Q: What chemical problem does this site on a bacterial acyl carrier protein pose?

A: Its helices and adjoining loop mix greasy side chains with many carboxylates. A binder has to cover the former without stranding the latter away from water or a polar partner. Every structure and outcome here is computed, and none is measured.

Q: The target sequence is: MDTRFEQILKSVAELPDEFEILAEQDLREDLDIDSLRLIDVVLGIEEEFNVELGEDALAKAKTAGQLWAEIAAVAAV

The starting nanobody is: QVQLQESGGGLVQPGGSLRLSCAASGRTISGYVASWFRQAPGKEREFVAVAPPTPGRTFYADSVQGRFTVSRDDAKNTVYLQMNSLKPEDTAVYYCAIIERAGRYTYHHYWGQGTQVTVSS

Computed backbone of the complex, before any changes:
């Protein structure tokens, strides 16, 4: 996954820089990204990648990999 | 520093409507992300709606999509949440928040005191 995306997750979740973000990790249960932190993640993503994540991305993405897939889908174009 | 005061909460029957207001003072909300969260008894605070600065897009939690509408009036320094087709599951304390960027990927949240919404027959 993109390094900037991983940095956003670690920064918002207050994880160490050496922590490895894996695609299968659950945003809430594995990374402790609750509803409050998820808004901050979305804001960071939209600013860094210059994209607009849809409401579907917030509803569908359970794991880091799923969220990255939503970003990659809109950023590639 | 910003101070937020929610109002418009109350008791309403299922299927009813309420409109919440969040008046900001001390600082203009223009250019900042405004949001609504709620917390039901025994549950974590959860996201409800986001109103980014104009011309930013709004978005909603799945549980309220199609029933709630967030809006803002920057001239009145106020954020609104129109809640329609209310269900008992919407019972919670509703919080207004303003999100300020404090650094790269770092955000500071300013919270209101909350307003109680109770949906019961």
């Amino acid at each position: 996954m993109d390094t900037r995306f991983e940095q956003i997750l670690k920064s918002v979740a207050e994880l160490p820089d050496e922590f490895e973000i894996l695609a299968e990790q659950d945003l809430r249960e594995d990374l402790d990204i609750d509803s409050l932190r998820l808004i901050d993640v979305v804001l960071g993503i939209e600013e860094e990648f210059n994209v607009e994540l849809g409401e579907d991305a917030l509803a569908k993405a359970k794991t880091a990999g799923q969220l990255w897939a939503e970003i990659a889908a809109v950023a590639a174009v | 520093q910003v101070q937020l005061q929610e109002s418009g909460g109350g008791l309403v029957q299922p299927g009813g409507s309420l409109r919440l207001s969040c008046a900001a003072s001390g600082r203009t909300i223009s250019g900042y992300v405004a949001s609504w969260f709620r917390q039901a008894p025994g549950k974590e605070r959860e996201f409800v709606a986001v109103a980014p600065p104009t011309p930013g897009r709004t978005f909603y939690a799945d549980s309220v999509q199609g029933r709630f509408t967030v809006s803002r009036d920057d001239a009145k320094n106020t954020v609104y949440l129109q809640m329609n087709s209310l269900k008992p599951e919407d019972t919670a304390v509703y919080y207004c928040a303003i999100i300020e960027r404090a650094g790269r990927y770092t955000y500071h949240h300013y919270w209101g005191q909350g307003t109680q919404v109770t949906v019961s027959s």

Numbering runs sequentially along each chain, without an antibody scheme, and mutations are always the binder's. What do Phe59Arg, Arg101Trp and Tyr105Leu do to this first incumbent?

A: The predicted effect is strongly negative. Phe59 lay against target Ile39, Glu55 and Leu58, Arg101 paired with target Glu47, and Tyr105 hydrogen-bonded to target Glu48. The replacements cannot keep those last two polar links, but without a reliable pose the cause stays open.

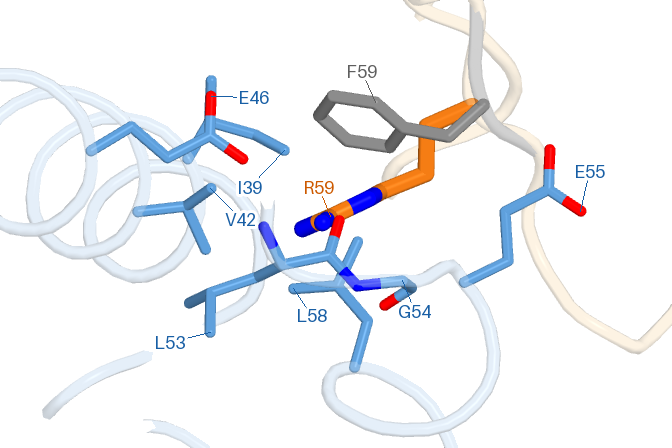
Phe59Arg, laid onto the earlier pose near target Ile39, Glu46 and Leu58, with the old side chain gray, the new orange and the target blue. The close-ups each come from a single predicted structure, whose polar contacts are dashed; the description keeps to bonds found in a majority of the models.

Q: Next are Arg57Gly, Phe59Gly and Tyr107Phe.

A: Their predicted effect is negative, and the binder cannot be placed with confidence. The glycines strip CDR2 of an aromatic ring and of Arg57's salt bridges to target Glu46 and Glu52. Phe107 lacks the hydroxyl for Tyr107's hydrogen bond to target Glu47.

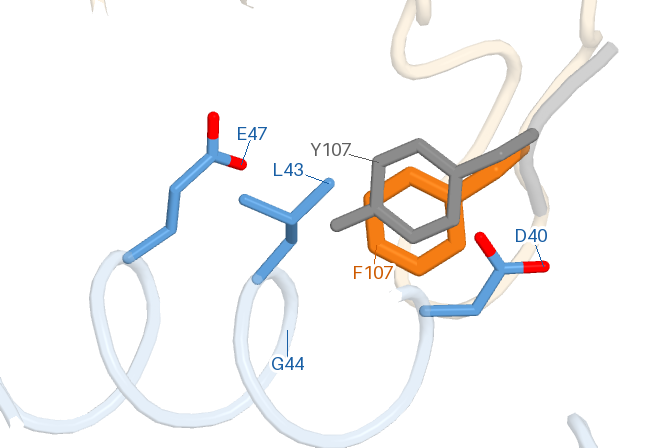
Tyr107Phe beside target Asp40, Leu43, Gly44 and Glu47.

Q: What about Arg101Asn with Tyr107Asp?

A: A large negative effect is predicted, with no dependable pose. A salt-bridging cation goes, and a carboxylate replaces the ring that lay on target Asp40 and Leu43. Repulsion from this acidic surface is a plausible reason.

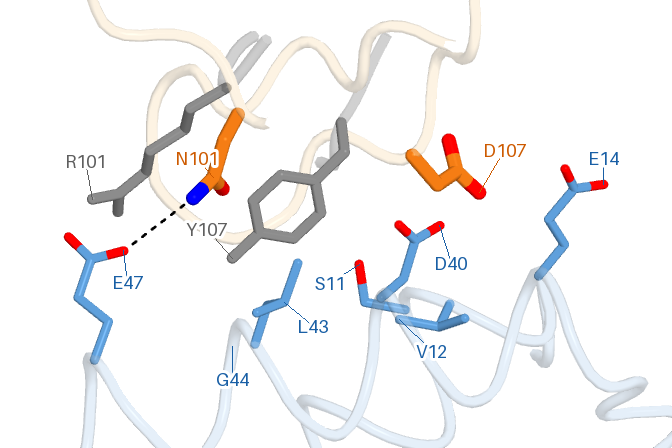
Tyr107Asp and Arg101Asn near target Asp40, Leu43 and Glu47.

Q: And Phe59Arg with Tyr107Leu?

A: The prediction is negative. Two rings leave the interface, along with Tyr107's hydrogen bonds to target Glu47 and the Gly44 backbone. The pose is too uncertain to show what replaces them.

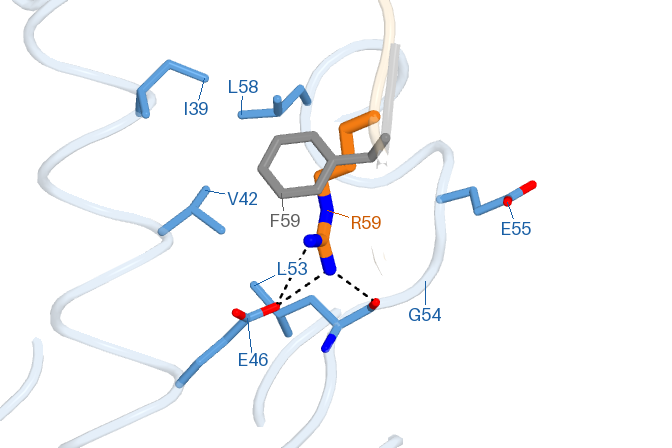
Phe59Arg near target Ile39, Glu46, Glu55 and Leu58.

Q: How do Gly56Ser, Phe59Lys and Tyr107Phe fare?

A: The predicted effect is positive, making this the incumbent. Ser56 adds a hydrogen bond to target Glu52. Lys59 trades Phe59's contacts with target Ile39 and Leu58 for packing on Val42 and Leu53, a salt bridge to Glu46 and a hydrogen bond to the Leu53 backbone. Lysine's greasy stem and charged tip seem suited to this mixed patch, though credit is shared. Phe107 still covers target Asp40 and Leu43, without tyrosine's hydrogen bonds.

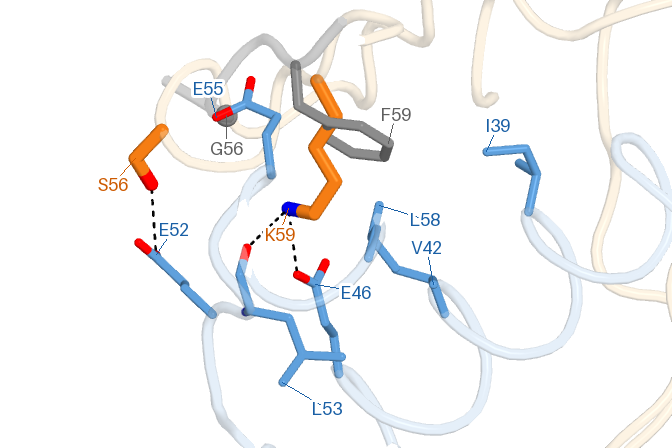
Phe59Lys and Gly56Ser with target Val42, Glu46, Glu52 and Leu53.

Q: From there, Ser56Ala, Ile99Arg and Phe107Gln?

A: The predicted effect is sharply negative. Arg99 gains a salt bridge to target Asp40, but Ala56 cannot hydrogen-bond to target Glu52, and Gln107 lets go of target Leu43 and Gly44. Lys59 loses packing too. The new ion pair apparently cannot repay those losses.

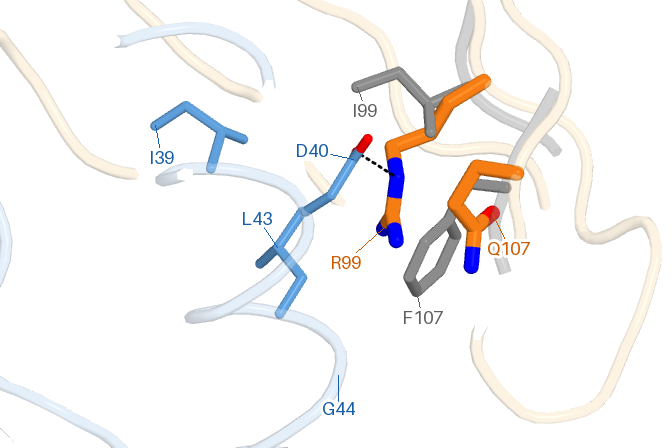
Ile99Arg and Phe107Gln near target Asp40, Leu43 and Gly44.

Q: What follows from Pro55Glu, Ser56Gly and Lys59Phe?

A: A negative predicted effect. Binder Glu55 finds no lasting partner, and Gly56 gives up the bond to target Glu52. Phe59 touches only target Ile39, forfeiting lysine's salt bridge and backbone hydrogen bond, which suggests those polar links matter.

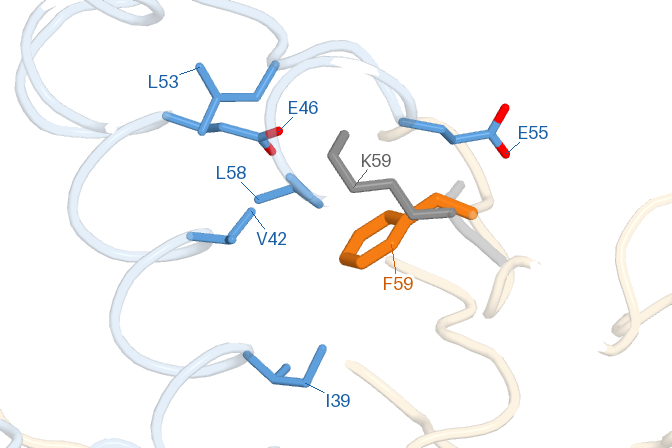
Lys59Phe among target Ile39, Val42, Glu46 and Leu53.

Q: Now Ser56Ile, Lys59Asp and Ile99Tyr?

A: These have a heavily negative predicted effect, and no trustworthy pose emerges. Asp59 reverses the charge that paired with target Glu46, so repulsion is likely. Losing Ser56's hydroxyl and enlarging the side chain against target Leu43 may also contribute.

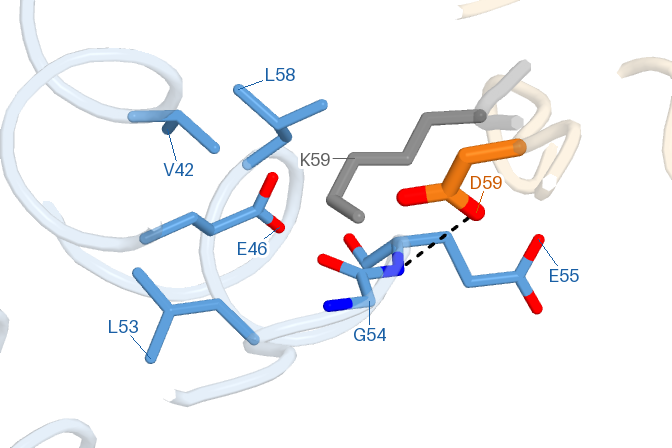
Lys59Asp near target Glu46, Leu53 and Glu55.

Q: What do Arg101Tyr and Thr106Ile bring?

A: A positive predicted effect, and both carry forward. In the incumbent, Arg101 only brushed target Glu47, whereas Tyr101 rests against it. Ile106, like threonine, hardly reaches target Ser11. Nearby, Tyr105 gains hydrogen bonds with target Ser11 and Glu48, and Phe107 reaches target Val12, so CDR3 may be better seated.

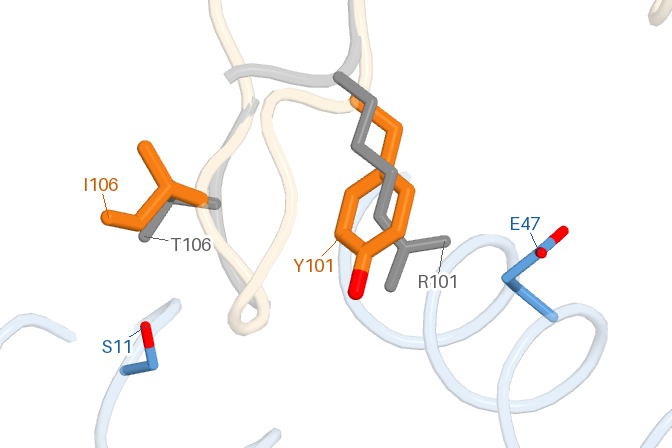
Arg101Tyr and Thr106Ile with target Ser11 and Glu47.

Q: How about Val33Phe, Ile99Leu and Phe107Ile?

A: The predicted effect is negative and large. Phe33 extends from target Leu43 to Glu47, but the pose shifts, Leu99 only grazes target Leu43, and Ile107 abandons the ring's contacts with target Val12, Asp40 and Leu43. All three remain hydrophobic, so shape probably matters here.

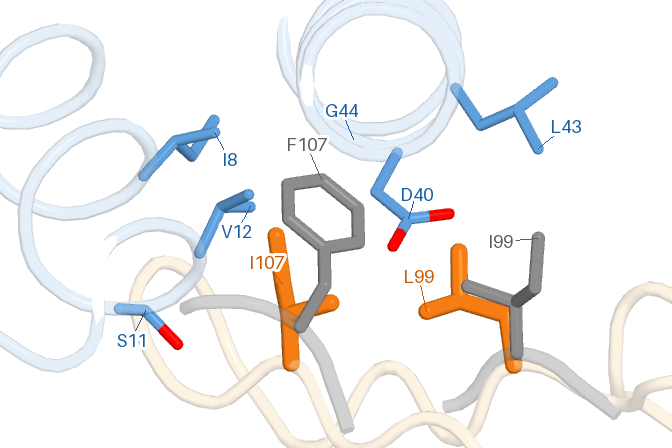
Phe107Ile and Ile99Leu near target Val12, Asp40 and Leu43, with the old binder laid onto the new pose.

Q: And Pro52Phe, Arg57Asn and Tyr101Arg?

A: Together they have a positive predicted effect and give a new incumbent. Proline scarcely met target Leu43, while Phe52 spreads over Val42, Leu43 and Glu46, plausibly covering exposed greasy surface. Asn57 hydrogen-bonds to target Glu46, where arginine only packed. Arg101 returns, now lying on target Leu43 and pairing with Glu47 and Glu48. Ser56's bond to target Glu52 lapses.

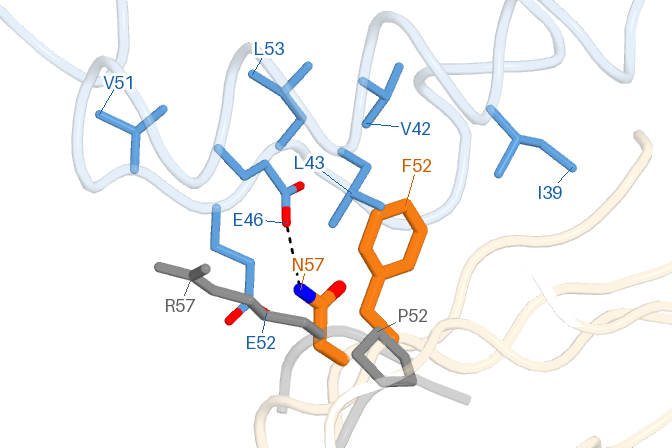
Arg57Asn and Pro52Phe with target Val42, Leu43, Glu46 and Glu52.

Q: What happens with Thr28Ser and Ser56Gly?

A: The prediction comes out negative. Neither position holds the target firmly before or after, yet Phe52 loses target Glu46, and Lys59 loses target Val42 and Glu55. Glycine may loosen CDR2, though direct contacts do not explain the result.

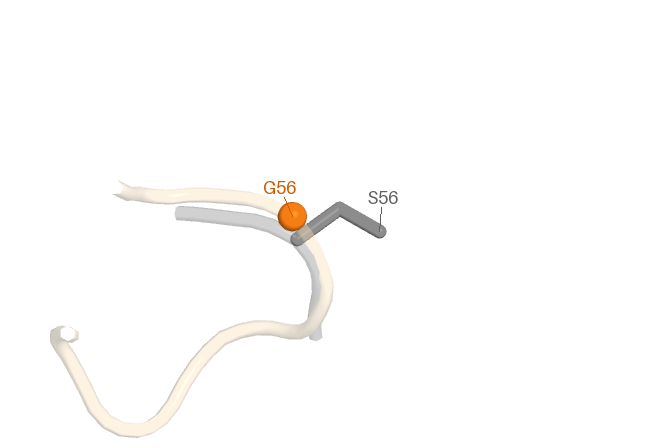
Ser56Gly, with no target residue close enough to draw.

Q: And Thr28Ser and Ser56Gly joined by Ile106Thr?

A: Again the predicted effect is negative. Neither side chain at 106 has a steady partner. Phe52 and Lys59 once more slip off target Glu46 and Val42, respectively, consistent with an indirect effect on CDR2.

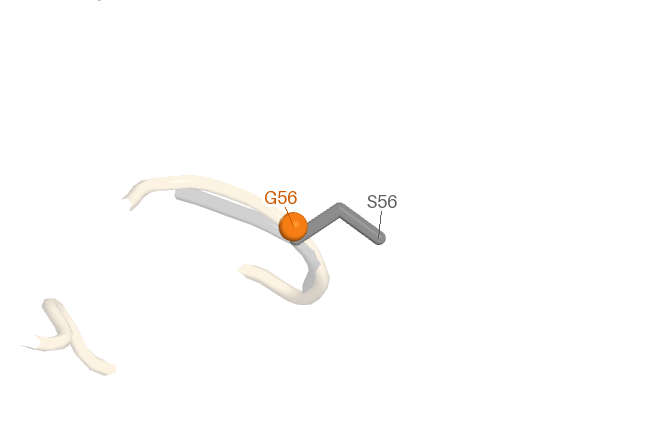
Ser56Gly, with no target residue within drawing range.

Q: What of Thr28Ser with His108Lys?

A: The predicted effect is neutral, so the incumbent stays. Neither position engages the target, even with the added charge. Since Ser28 is tolerated here, Ser56Gly becomes the likelier cause in the previous two rounds.

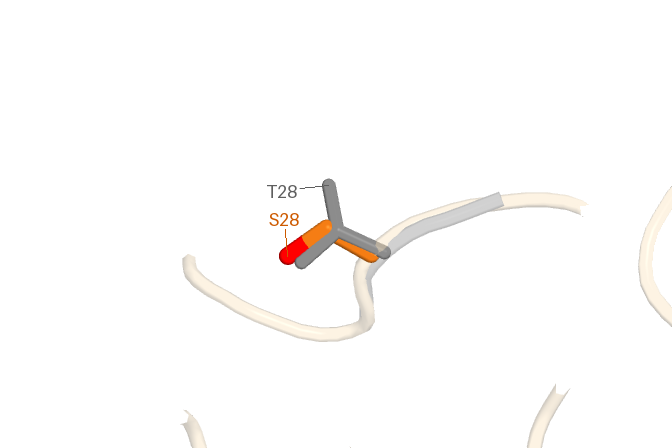
Thr28Ser, with no target residue near enough to show.

Q: Then Val50Met, Ser56Tyr and Arg104Tyr?

A: Their predicted effect is negative. Met50 keeps valine's contact with target Ile39, and Tyr56 finds no partner. Tyr104 lies against target Gln7 instead of forming arginine's salt bridge with Glu48, a plausible cost on so acidic a surface.

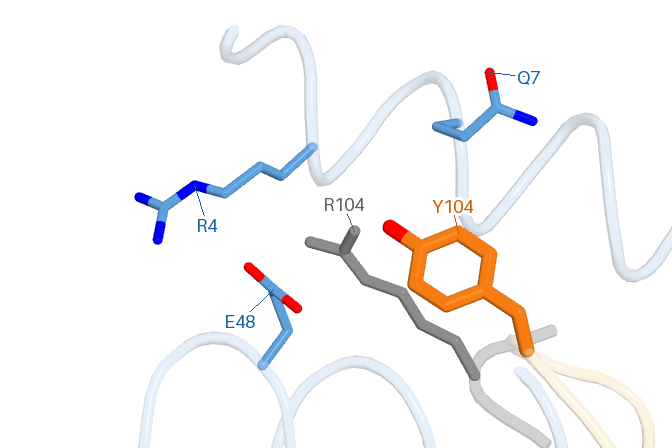
Arg104Tyr near target Arg4, Gln7 and Glu48.

Q: Where do Ser35Thr, Thr58Lys and Ile99Thr lead?

A: To a neutral predicted effect, and they are not kept. Thr35 settles against target Ile39, while Thr99 gives up isoleucine's packing on target Leu36 and Ile39, so the two may offset each other. Lys58, like threonine, only skims target Glu55.

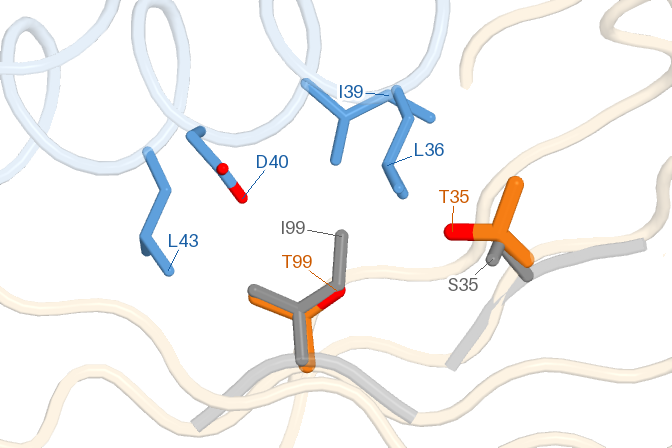
Ile99Thr and Ser35Thr near target Leu36, Ile39 and Leu43.

Q: What about Phe52Leu, Arg101Gly and Arg104Pro?

A: A strongly negative effect is predicted. Leu52 keeps target Leu43 but misses Val42 and Glu46. Without the two arginines, CDR3's salt bridges to target Glu47 and Glu48 vanish. Lost coverage and lost charge pairing could both contribute.

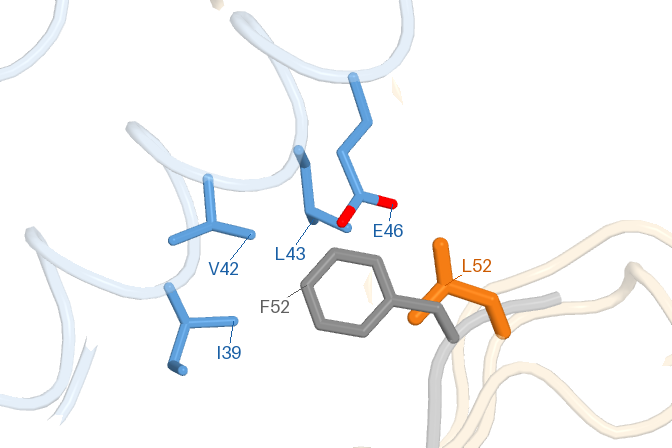
Phe52Leu beside target Val42, Leu43 and Glu46.

Q: How do Val33Leu, Asn57His and Tyr105Asp turn out?

A: The predicted effect is steeply negative, leaving the pose unresolved. Tyr105 covered target Gln7, Ile8 and Ser11, which a short, charged aspartate is ill suited to do. The other mutations may disturb Val33's fit on target Leu43 and Asn57's bond to target Glu46.

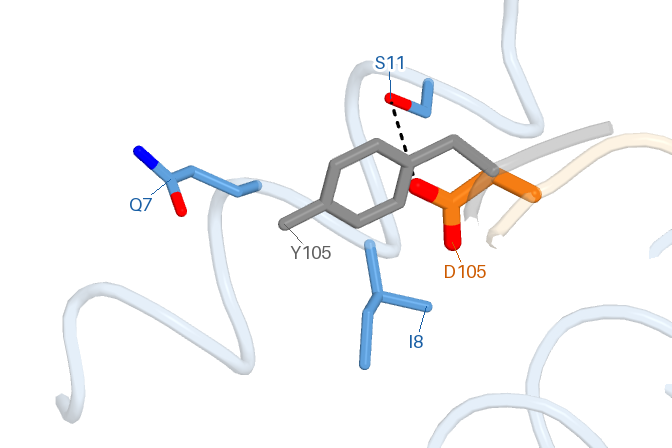
Tyr105Asp near target Gln7, Ile8 and Ser11.

Q: And Asn57Arg, Lys59Phe and Arg104Lys?

A: The predicted effect is a large negative one. Lys104 keeps the salt bridge to target Glu48, and Arg57 takes over Lys59's links to target Glu46 and the Leu53 backbone. But Phe59 misses target Val42, Phe52 loses target Glu46, and Tyr60 loses its backbone bond with target Glu55. Supplying the same charge from another position apparently does not preserve the fit.

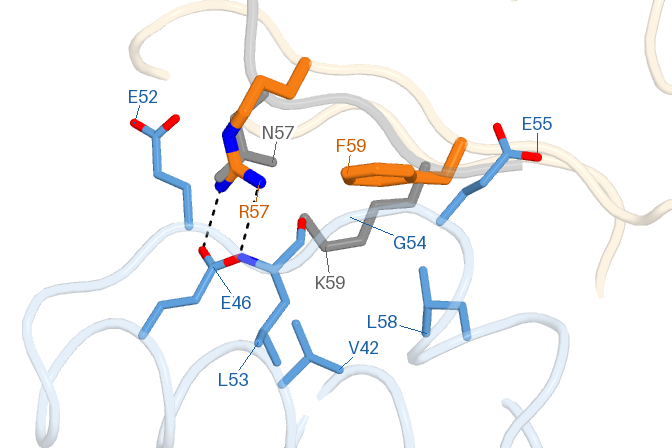
Lys59Phe and Asn57Arg among target Val42, Glu46, Leu53 and Glu55.

Q: Which design is best overall?

A: The incumbent from the Pro52Phe round, which differs from the start by Pro52Phe, Gly56Ser, Arg57Asn, Phe59Lys, Thr106Ile and Tyr107Phe. Its predicted gain over the start is large, and its modelled interface is moderately confident.

Its sequence is: QVQLQESGGGLVQPGGSLRLSCAASGRTISGYVASWFRQAPGKEREFVAVAFPTPSNTKYADSVQGRFTVSRDDAKNTVYLQMNSLKPEDTAVYYCAIIERAGRYIFHHYWGQGTQVTVSS

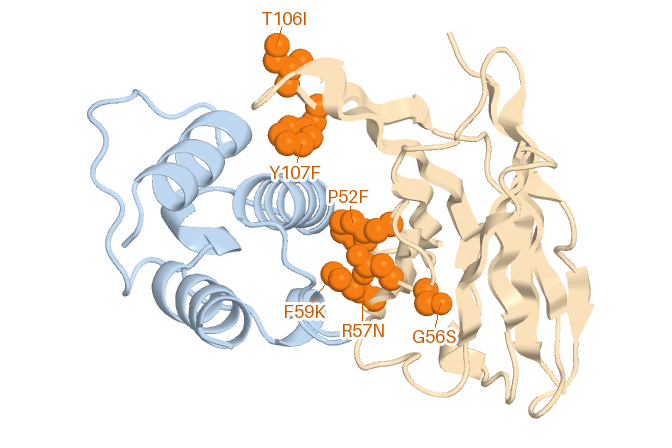
The final complex, with the target pale blue, the binder pale orange and the side chains that differ from the start as orange spheres.

Q: What does this target want from a binder?

A: The predictions favor well-fitted hydrophobic cover bordered by cations and hydrogen-bond donors, though grouped mutations leave individual credit uncertain. Binder Phe52 and Phe107 supply rings around target Leu43, with a small Val33 alongside. Tyr105 covers target Ile8, and framework aromatics at 37, 47 and 111 cover the patch around target Leu36 and Ile39.

At the acidic rim, they favor Lys59 and Asn57 against target Glu46, and long cations at 101 and 104 for target Glu47 and Glu48. Serine is preferred at 56, perhaps for loop shape. They disfavor carboxylates at binder positions 59, 105 and 107, glycine at 56, and giving up the rings at 52, 105 or 107. Added positive charge is not enough by itself: it appears to help where it reaches a carboxylate and leaves the surrounding packing intact.